A tyrosine, the only one at the binding site, sits on a β-strand of the target, a DUF3107 domain-containing protein from Corynebacterium. The site takes in that strand, a neighbouring helix and a phenylalanine near the C-terminus.

The target sequence is MDIKFGFADTARELVIHAEGEREELTQTINNALADNSTLELKDTKGRSYIVRTERVVYVEIGTARAHTVGFAG

The starting design, an 83-residue minibinder, is SNLVFVMEIFFPPMRVRGRAEVWFVKRTRTYIGILRVGKRTLVIRSKSENEAKRMLRRHFLRYARAVERAYRLFGPPALLLNQ

Structure prediction before any mutation:
């Protein structure tokens, strides 16, 4: 499942092919954004990502990769 | 967290339908906006309910118009509309 992060002060997005269920990931992300806390995600290849949410301005959950229309502009 | 706003949004030309919610988190006095369109979910953070609403509407319209442009250019491609 693809999760896309948009950051303040840059147009570059972070895309993680996250392991986990959509609703669990959504809840984890919502809580992290609400608390301005650090988010840890594991991708489908076992790689761990630590995302500081302080500069995150949006998150898109459930998109396929670059060949599909999404919310991000 | 308290749900403080909900709206169903529809873009008739492409039959794109979305659901927008705004939640207030008392502990951090923060608004969390959630926009769902098909299998896609957008989450945003804002310091006001009105700004959260504007952000969700803006993202929905941008998405809907991008779908419309893709449709016009390529027809109803399963890849662009099935995600």
């Amino acid at each position: 499942m693809d999760i896309k992060f948009g950051f303040a002060d840059t147009a570059r997005e972070l895309v993680i092919h996250a392991e986990g269920e959509r609703e669990e990931l959504t809840q984890t992300i919502n809580n992290a954004l609400a608390d301005n806390s650090t988010l840890e995600l594991k991708d489908t290849k076992g790689r761990s990502y630590i995302v500081r949410t302080e500069r995150v301005v949006y998150v898109e959950i459930g998109t396929a990769r670059a060949h599909t229309v999404g919310f991000a502009g | 967290s308290n749900l403080v706003f909900v709206m169903e949004i529809f873009f008739p030309p492409m039959r794109v339908r979305g659901r927008a919610e705004v939640w207030f988190v008392k502990r951090t006095r923060t608004y969390i906006g959630i926009l769902r369109v098909g299998k896609r979910t957008l989450v945003i953070r804002s310091k006001s309910e009105n700004e959260a609403k504007r952000m969700l509407r803006r993202h929905f319209l941008r998405y809907a118009r991008a779908v419309e442009r893709a449709y016009r250019l390529f027809g109803p491609p399963a890849l662009l509309l099935n995600q």

The binder's fourth strand pairs with the target strand carrying that tyrosine, Tyr58, while its second and third strands meet the target helix at Leu33 and Ala34. However plausible they look, all the structures and binding effects here are computed rather than measured. Each mutant is built on, and compared with, the best design so far, which I call the template.

For Thr30 to Ile, the prediction is that binding improves. On the binder's third strand, threonine only grazes the target's Ala34, whereas isoleucine packs against it. An alanine methyl offers a hydroxyl nothing to bond with, so a nonpolar neighbour probably suits it better. Ile30 joins the template.

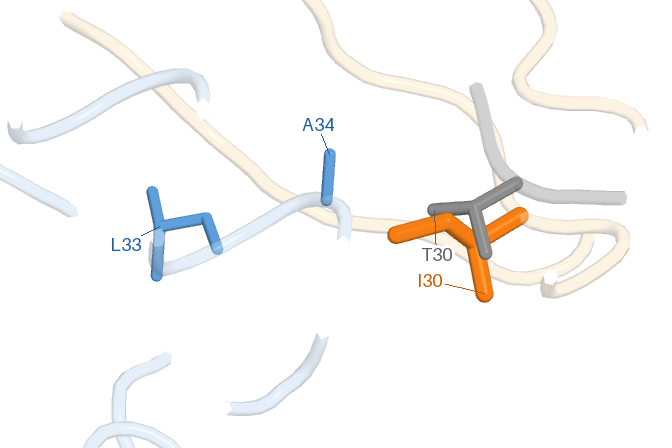
Thr30 to Ile beside target Leu33 and Ala34, with the old side chain in gray, the new one in orange and target residues in blue. Here and below, any dashes link polar atoms that lie close in one sampled model; the text goes by what most predictions agree on, which may be fewer bonds.

When Thr41 to His is introduced, the modelled complex is weaker. This fourth-strand residue keeps its main-chain hydrogen bond to the target's Ile61, and histidine adds a hydrogen bond to Arg22 and packing against Thr26 and Ile61. Those gains do not explain the loss, though the ring may be awkward to fit beside the paired strands. Thr41 stays.

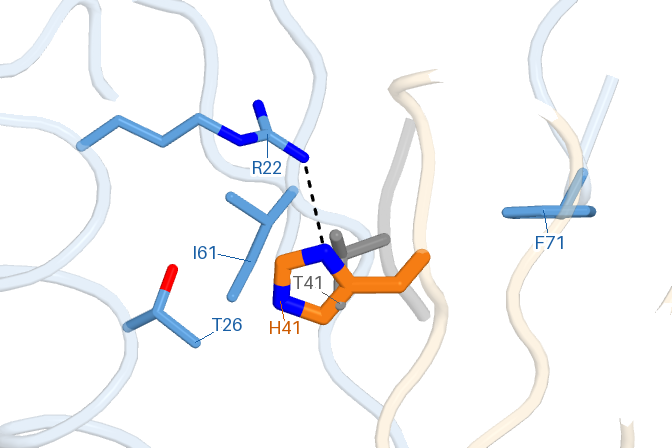
Thr41 to His, with target Arg22, Thr26, Ile61 and Phe71.

Under Ile32 to Thr, Ile34 to Trp and Arg62 to Lys together, predicted affinity falls sharply. In the template, Ile32 rests on the target's Leu33 and Ala34, while binder Ile34 and Arg62 just brush the target's Asn30 and Phe71, respectively. The mutant cannot be placed reliably on the target and is dropped. A hydroxyl in a nonpolar patch or a bulky indole could be responsible, but the effects cannot be separated.

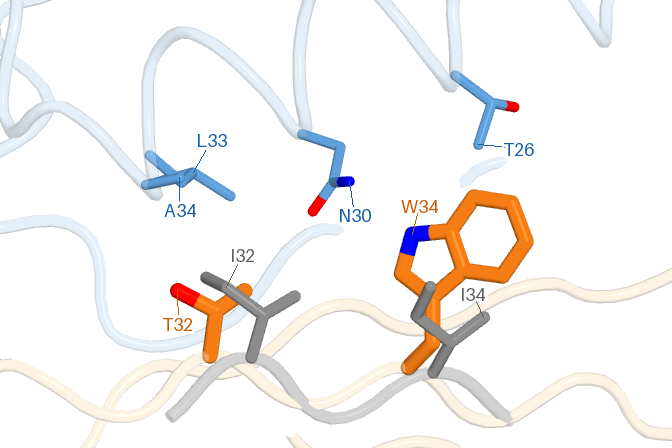
Ile32 to Thr and Ile34 to Trp, with target Thr26, Asn30, Leu33 and Ala34.

The Val43 to Tyr mutant is expected to bind much as the template does. Valine, on the fourth strand, touches the target's Leu33 and pairs with the backbone of Val59. Tyrosine does the same and also reaches Thr26, Asn30 and Ile61. There seems to be room for a ring but no net reward, and valine is kept.

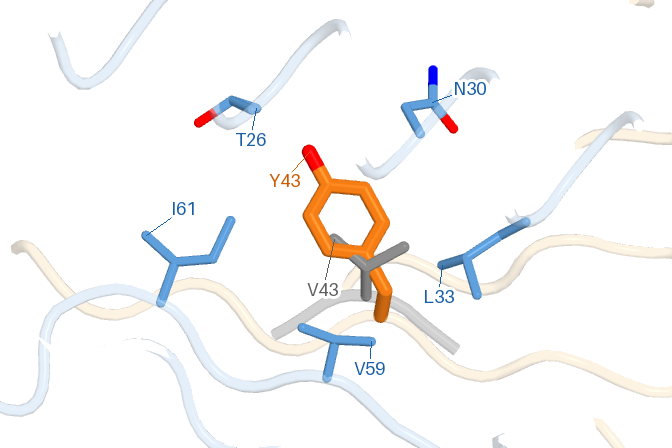
Val43 to Tyr amid target Thr26, Asn30, Leu33, Val59 and Ile61.

With Arg40 to Lys, computed binding holds steady. Both side chains form a salt bridge from the start of the fourth strand to the target's Glu60. Arginine's hydrogen bonds to target Thr68 and the Val69 backbone give way to packing along Thr68 through Phe71, which suggests that the charge matters more than those bonds. The template keeps arginine.

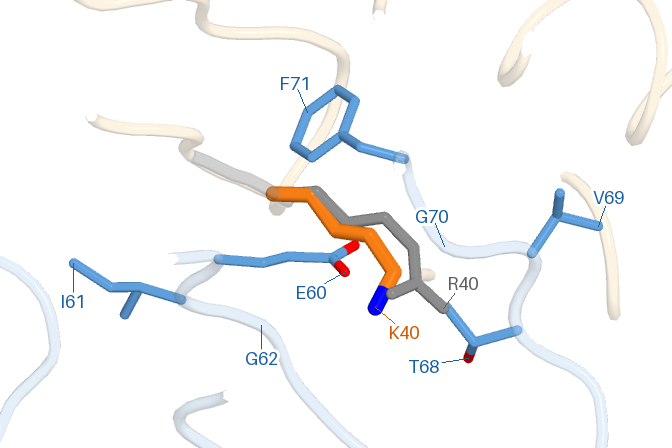
Arg40 to Lys, with target Glu60 through Gly62 and Thr68 through Phe71.

When Arg45 to Lys is introduced, the predicted complex is tighter. At the other end of the fourth strand, arginine leans on the target's Leu33 and hydrogen bonds to Asn36 and the backbone of Leu33, Thr53, Glu54 and Val56. Lysine gives up the Leu33 contacts, keeps the rest and adds a main-chain bond to target Val57. Its compact ammonium group may satisfy the carbonyls while letting the strands pair further. Lys45 is carried forward.

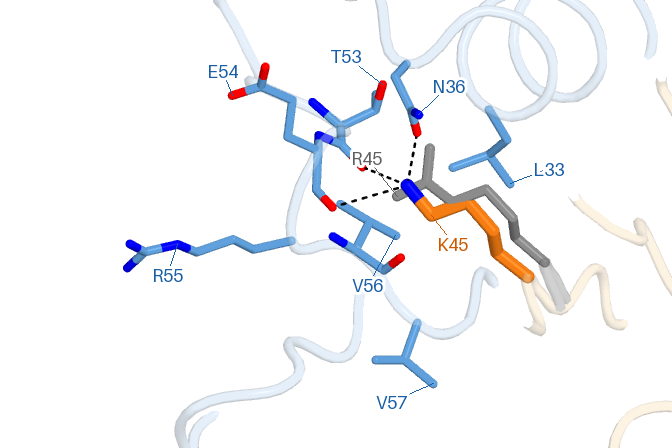
Arg45 to Lys, with target Leu33, Asn36 and Thr53 through Val57.

Under Gln83 to Thr, modelled affinity hardly moves. Neither residue, at the binder's C-terminus, makes a lasting contact with the target. Elsewhere, binder Lys39 meets the target's Thr63, and the target's Arg22 gains a hydrogen bond with binder Thr41 and a like-charged neighbour in binder Arg36. These shifts have no obvious link to the mutation, which is not retained.

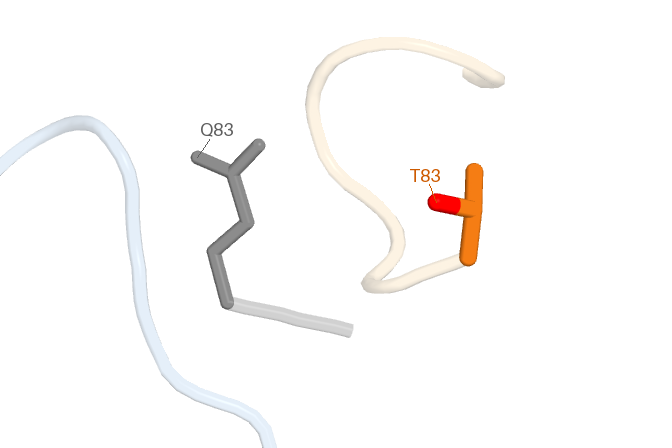
Gln83 to Thr, with the old binder laid onto the new pose and no target residue near enough to draw.

The mutant combining Leu42 to Val, Val43 to Ile and Ile44 to Val is expected to bind more avidly than the template. Along the fourth strand, position 42 lets go of the target's Tyr58 and Phe71 but stays against Glu60, and position 44 now only skims Val57 and Tyr58. Binder Ile43 keeps the contacts with target Leu33 and Val59 and adds Asn30. The binder's His59 also settles onto target Tyr58, and its Lys39 onto Thr63. Shorter side chains may let the binder's helix approach, although no single mutation can take the credit. All three enter the template.

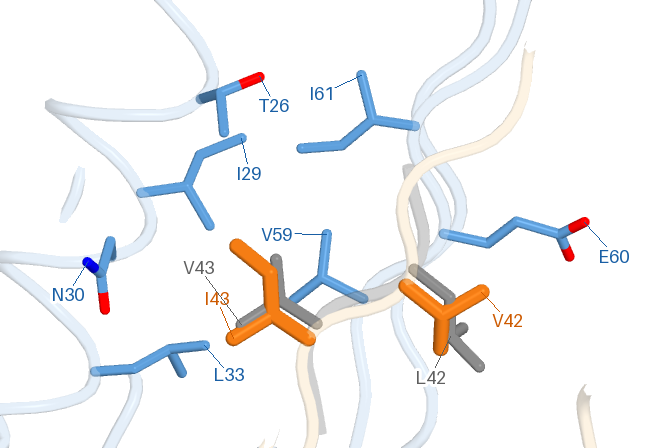
Val43 to Ile and Leu42 to Val, with target residues including Asn30, Leu33, Val59 and Glu60.

For Thr41 to Val, predicted binding deteriorates. The backbone bond to the target's Ile61 survives, but the hydrogen bond to Arg22 becomes simple packing. Binder Lys39 leaves target Thr63, and new contacts from the binder's Trp23, Ile43 and Tyr63 do not compensate. Valine has nearly the shape of threonine, so this and the histidine result suggest a position best filled by something both small and polar. Threonine remains.

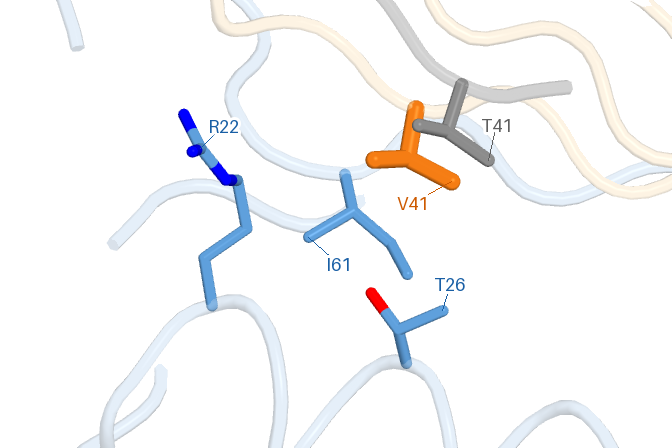
Thr41 to Val, with target Arg22, Thr26 and Ile61.

When Ile32 to Leu, Arg40 to Ala and His59 to Arg are introduced, the computed complex is much weaker. Leucine still covers the target's Leu33 and Ala34, and the new arginine keeps the packing against Tyr58 and adds a hydrogen bond to it. Alanine, however, forfeits the salt bridge to target Glu60. Binder Arg62 also ends up near the target's like-charged Lys4, and the Thr63 contact goes. The missing salt bridge is the likeliest cause, though it is not tested alone, and the template is unchanged.

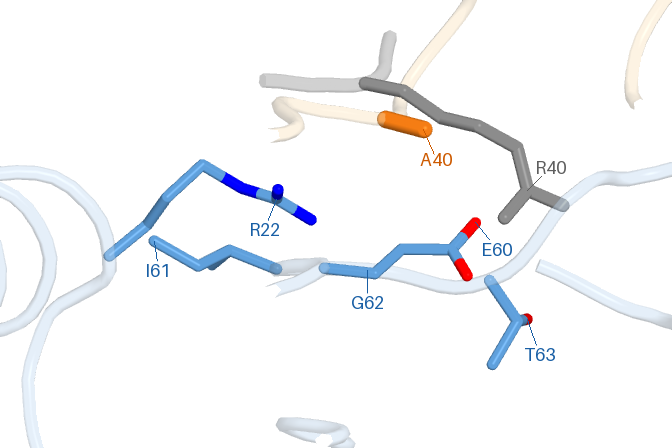
Arg40 to Ala, with target Arg22 and Glu60 through Thr63.

Under His59 to Phe, predicted affinity stays about level. From the binder's helix, either ring lies against the target's Tyr58. Phenylalanine also touches Glu60, and binder Met55 joins in on the tyrosine. Histidine's polar atoms appear dispensable, but the extra packing brings no clear gain, so His59 stays.

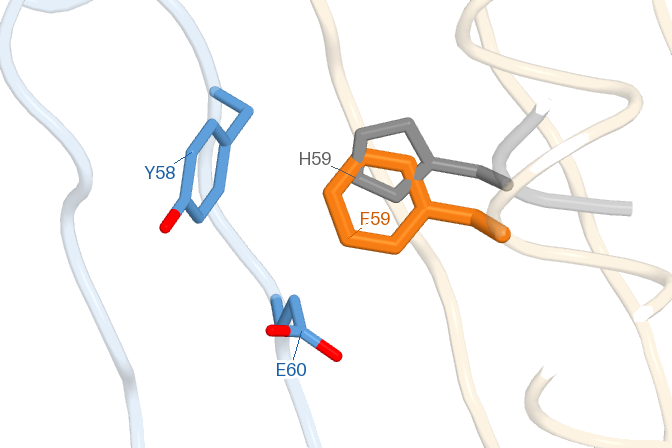
His59 to Phe beside target Tyr58 and Glu60.

The Lys39 to Ile mutant is predicted to bind about as well as the template. This loop residue hydrogen bonds to the target's Arg22 through its backbone, which isoleucine can do equally well. The lost packing against target Thr63 seems to count for little. Lysine is kept.

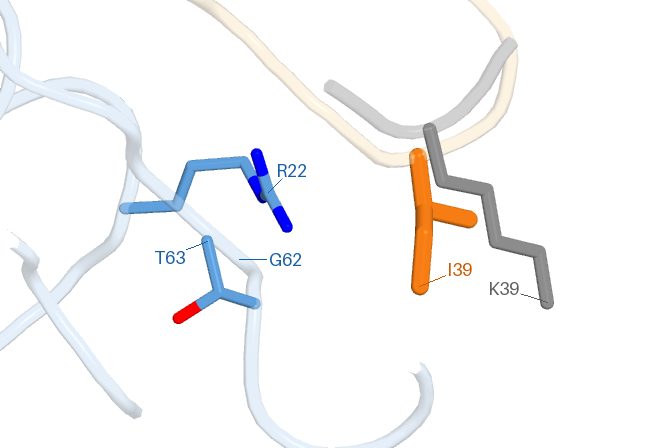
Lys39 to Ile, with target Arg22, Gly62 and Thr63.

With Ile30 to Val, Ile32 to Ala and Ile43 to Ala, computed binding deteriorates severely. Between them, the template's isoleucines cover Asn30, Leu33 and Ala34 on the target helix. The mutant yields no trustworthy bound arrangement, so its contacts cannot be read. Trimming all three probably strips too much from one hydrophobic patch, and none of these mutations is kept.

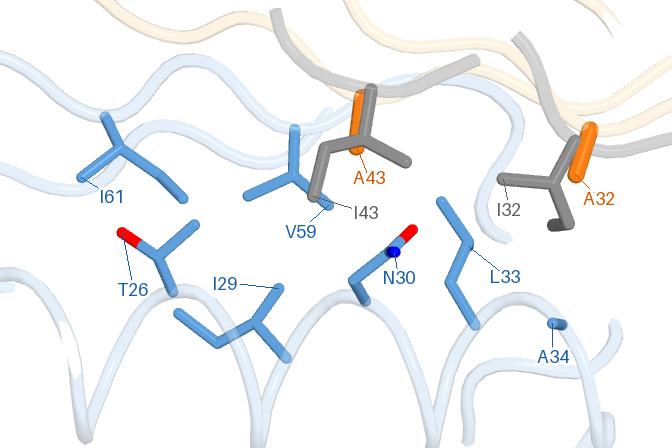
Ile43 to Ala and Ile32 to Ala, with target residues including Ile29, Asn30, Leu33 and Ala34.

When Arg27 to His is introduced, the modelled complex is about as tight as before. In this binder loop, a salt bridge to the target's Asp35 becomes a hydrogen bond. A polar partner may be all that the aspartate needs. Arg27 remains in the template.

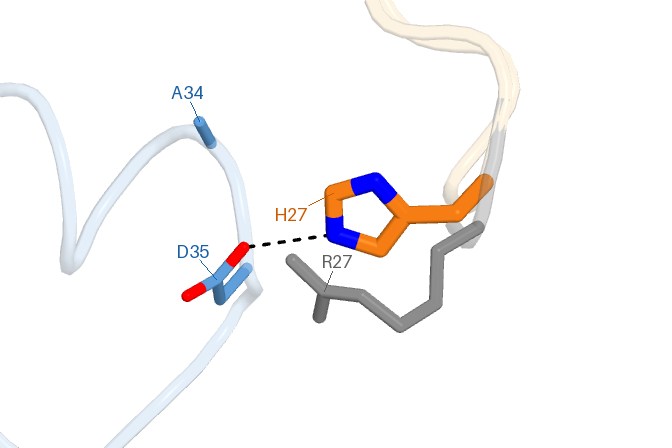
Arg27 to His beside target Ala34 and Asp35.

Under Ile30 to Leu, Ile43 to Leu and Asn82 to Leu, predicted affinity is essentially unchanged. Binder Leu30 sits more loosely by the target's Ala34, while Leu43 preserves the isoleucine's contacts and adds target Ile29. Position 82 has no persistent partner either way, and binder Lys39 slips off Thr63. The patch seems to tolerate reshaping when nonpolar bulk is conserved, though a gain could be masking a loss. The template stands.

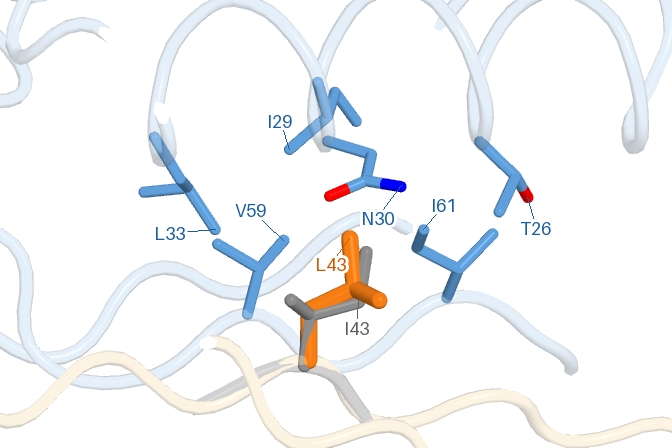
Ile43 to Leu, with target residues including Ile29, Asn30, Leu33 and Val59.

The Val44 to Tyr mutant is expected to bind less avidly than the template. The new ring packs against the target's Tyr58, which valine scarcely reaches, but the binder's helix loses the contacts of Met55 with target Val57 and of His59 with Tyr58. Bulk on the strand appears to hold that helix away, and Val44 is retained.

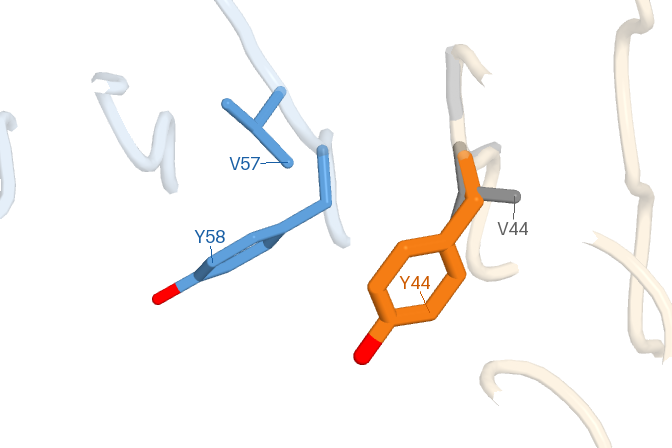
Val44 to Tyr beside target Val57 and Tyr58.

For Arg40 to Lys, now on the current template, predicted binding again holds steady. The salt bridge to the target's Glu60 persists, while binder Lys39 loses touch with target Thr63. Either positive side chain seems to serve, and arginine stays.

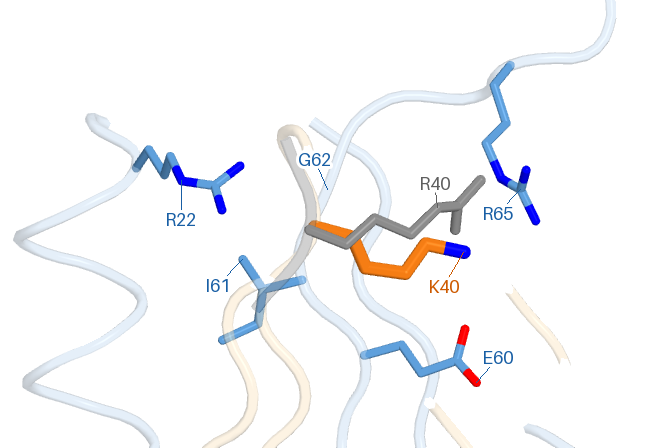
Arg40 to Lys, with target Arg22, Glu60, Ile61, Gly62 and Arg65.

When Phe74 to Glu is introduced, the computed complex is neither clearly tighter nor weaker. This position on the binder's helix has no stable contact with the target in either form, which probably explains why so drastic a chemical change is tolerated. It is not adopted.

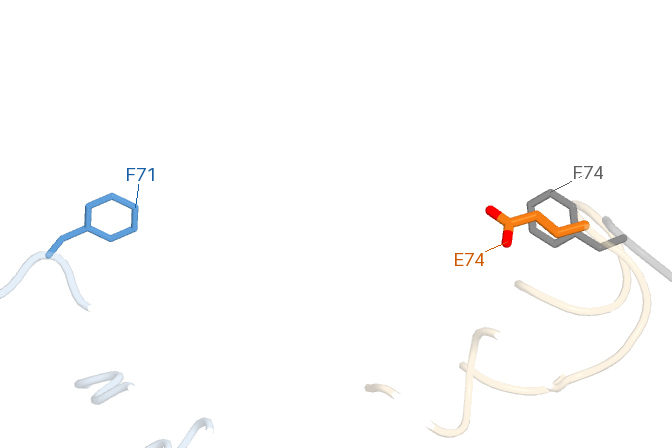
Phe74 to Glu, with target Phe71.

Under Ile30 to Thr, which restores the starting residue, predicted affinity drops steeply. Packing against the target's Ala34 dwindles to a graze and the binder shifts. Its Lys45 loses the bond to the backbone of target Glu54 and its Lys39 leaves Thr63, although its Trp23 and Ile43 pick up target Asn30 and Ile29. Since leucine is tolerated here in a combined mutant despite a loose fit, nonpolar bulk may matter more than the exact contact. Ile30 stays.

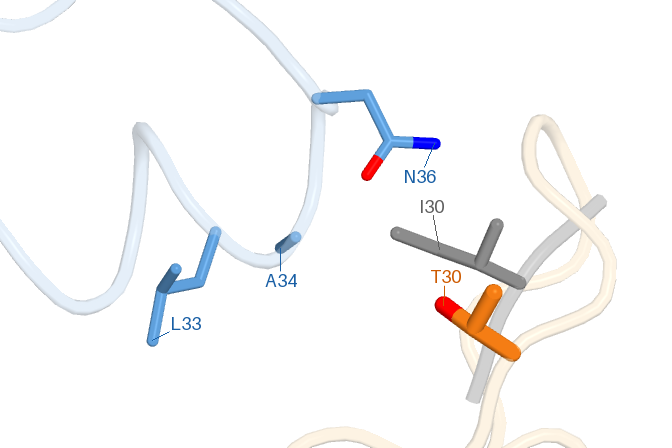
Ile30 to Thr, with target Leu33, Ala34 and Asn36.

The best design overall carries Thr30 to Ile, Leu42 to Val, Val43 to Ile, Ile44 to Val and Arg45 to Lys. It is predicted to bind far better than the starting design, and its interface is modelled with confidence.

Its sequence is SNLVFVMEIFFPPMRVRGRAEVWFVKRTRIYIGILRVGKRTVIVKSKSENEAKRMLRRHFLRYARAVERAYRLFGPPALLLNQ

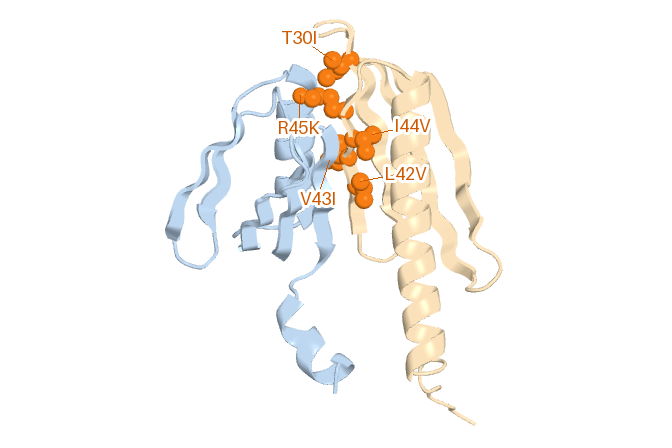
The whole final complex, with the target in pale blue, the binder in pale orange and side chains that differ from the start as orange spheres.

Against this target, the predictions favor a binder strand that pairs with the backbone of Val57, Val59 and Ile61, next to a hydrophobic patch covering the target's Leu33 and Ala34. Binder positions 30, 32 and 43 make that patch and do well as isoleucine, with the clearest evidence at 30. Along the pairing strand, the models prefer a positive charge at 40 for the target's Glu60, a small polar threonine at 41 near its Arg22, and lysine over arginine at 45, facing the carbonyls of its Thr53 and Glu54. Valines at 42 and 44 are favored in combination with Ile43, with a histidine or phenylalanine ring at binder position 59 resting on the target's Tyr58.

The predictions argue against shrinking the hydrophobic patch or making it polar, against a ring or a purely nonpolar residue at 41, against a bulky aromatic at 44, and probably against removing the charge at 40. Extra contacts alone are a poor guide, since larger rings at 41, 43 and 44 each touch more of the target without improving predicted binding.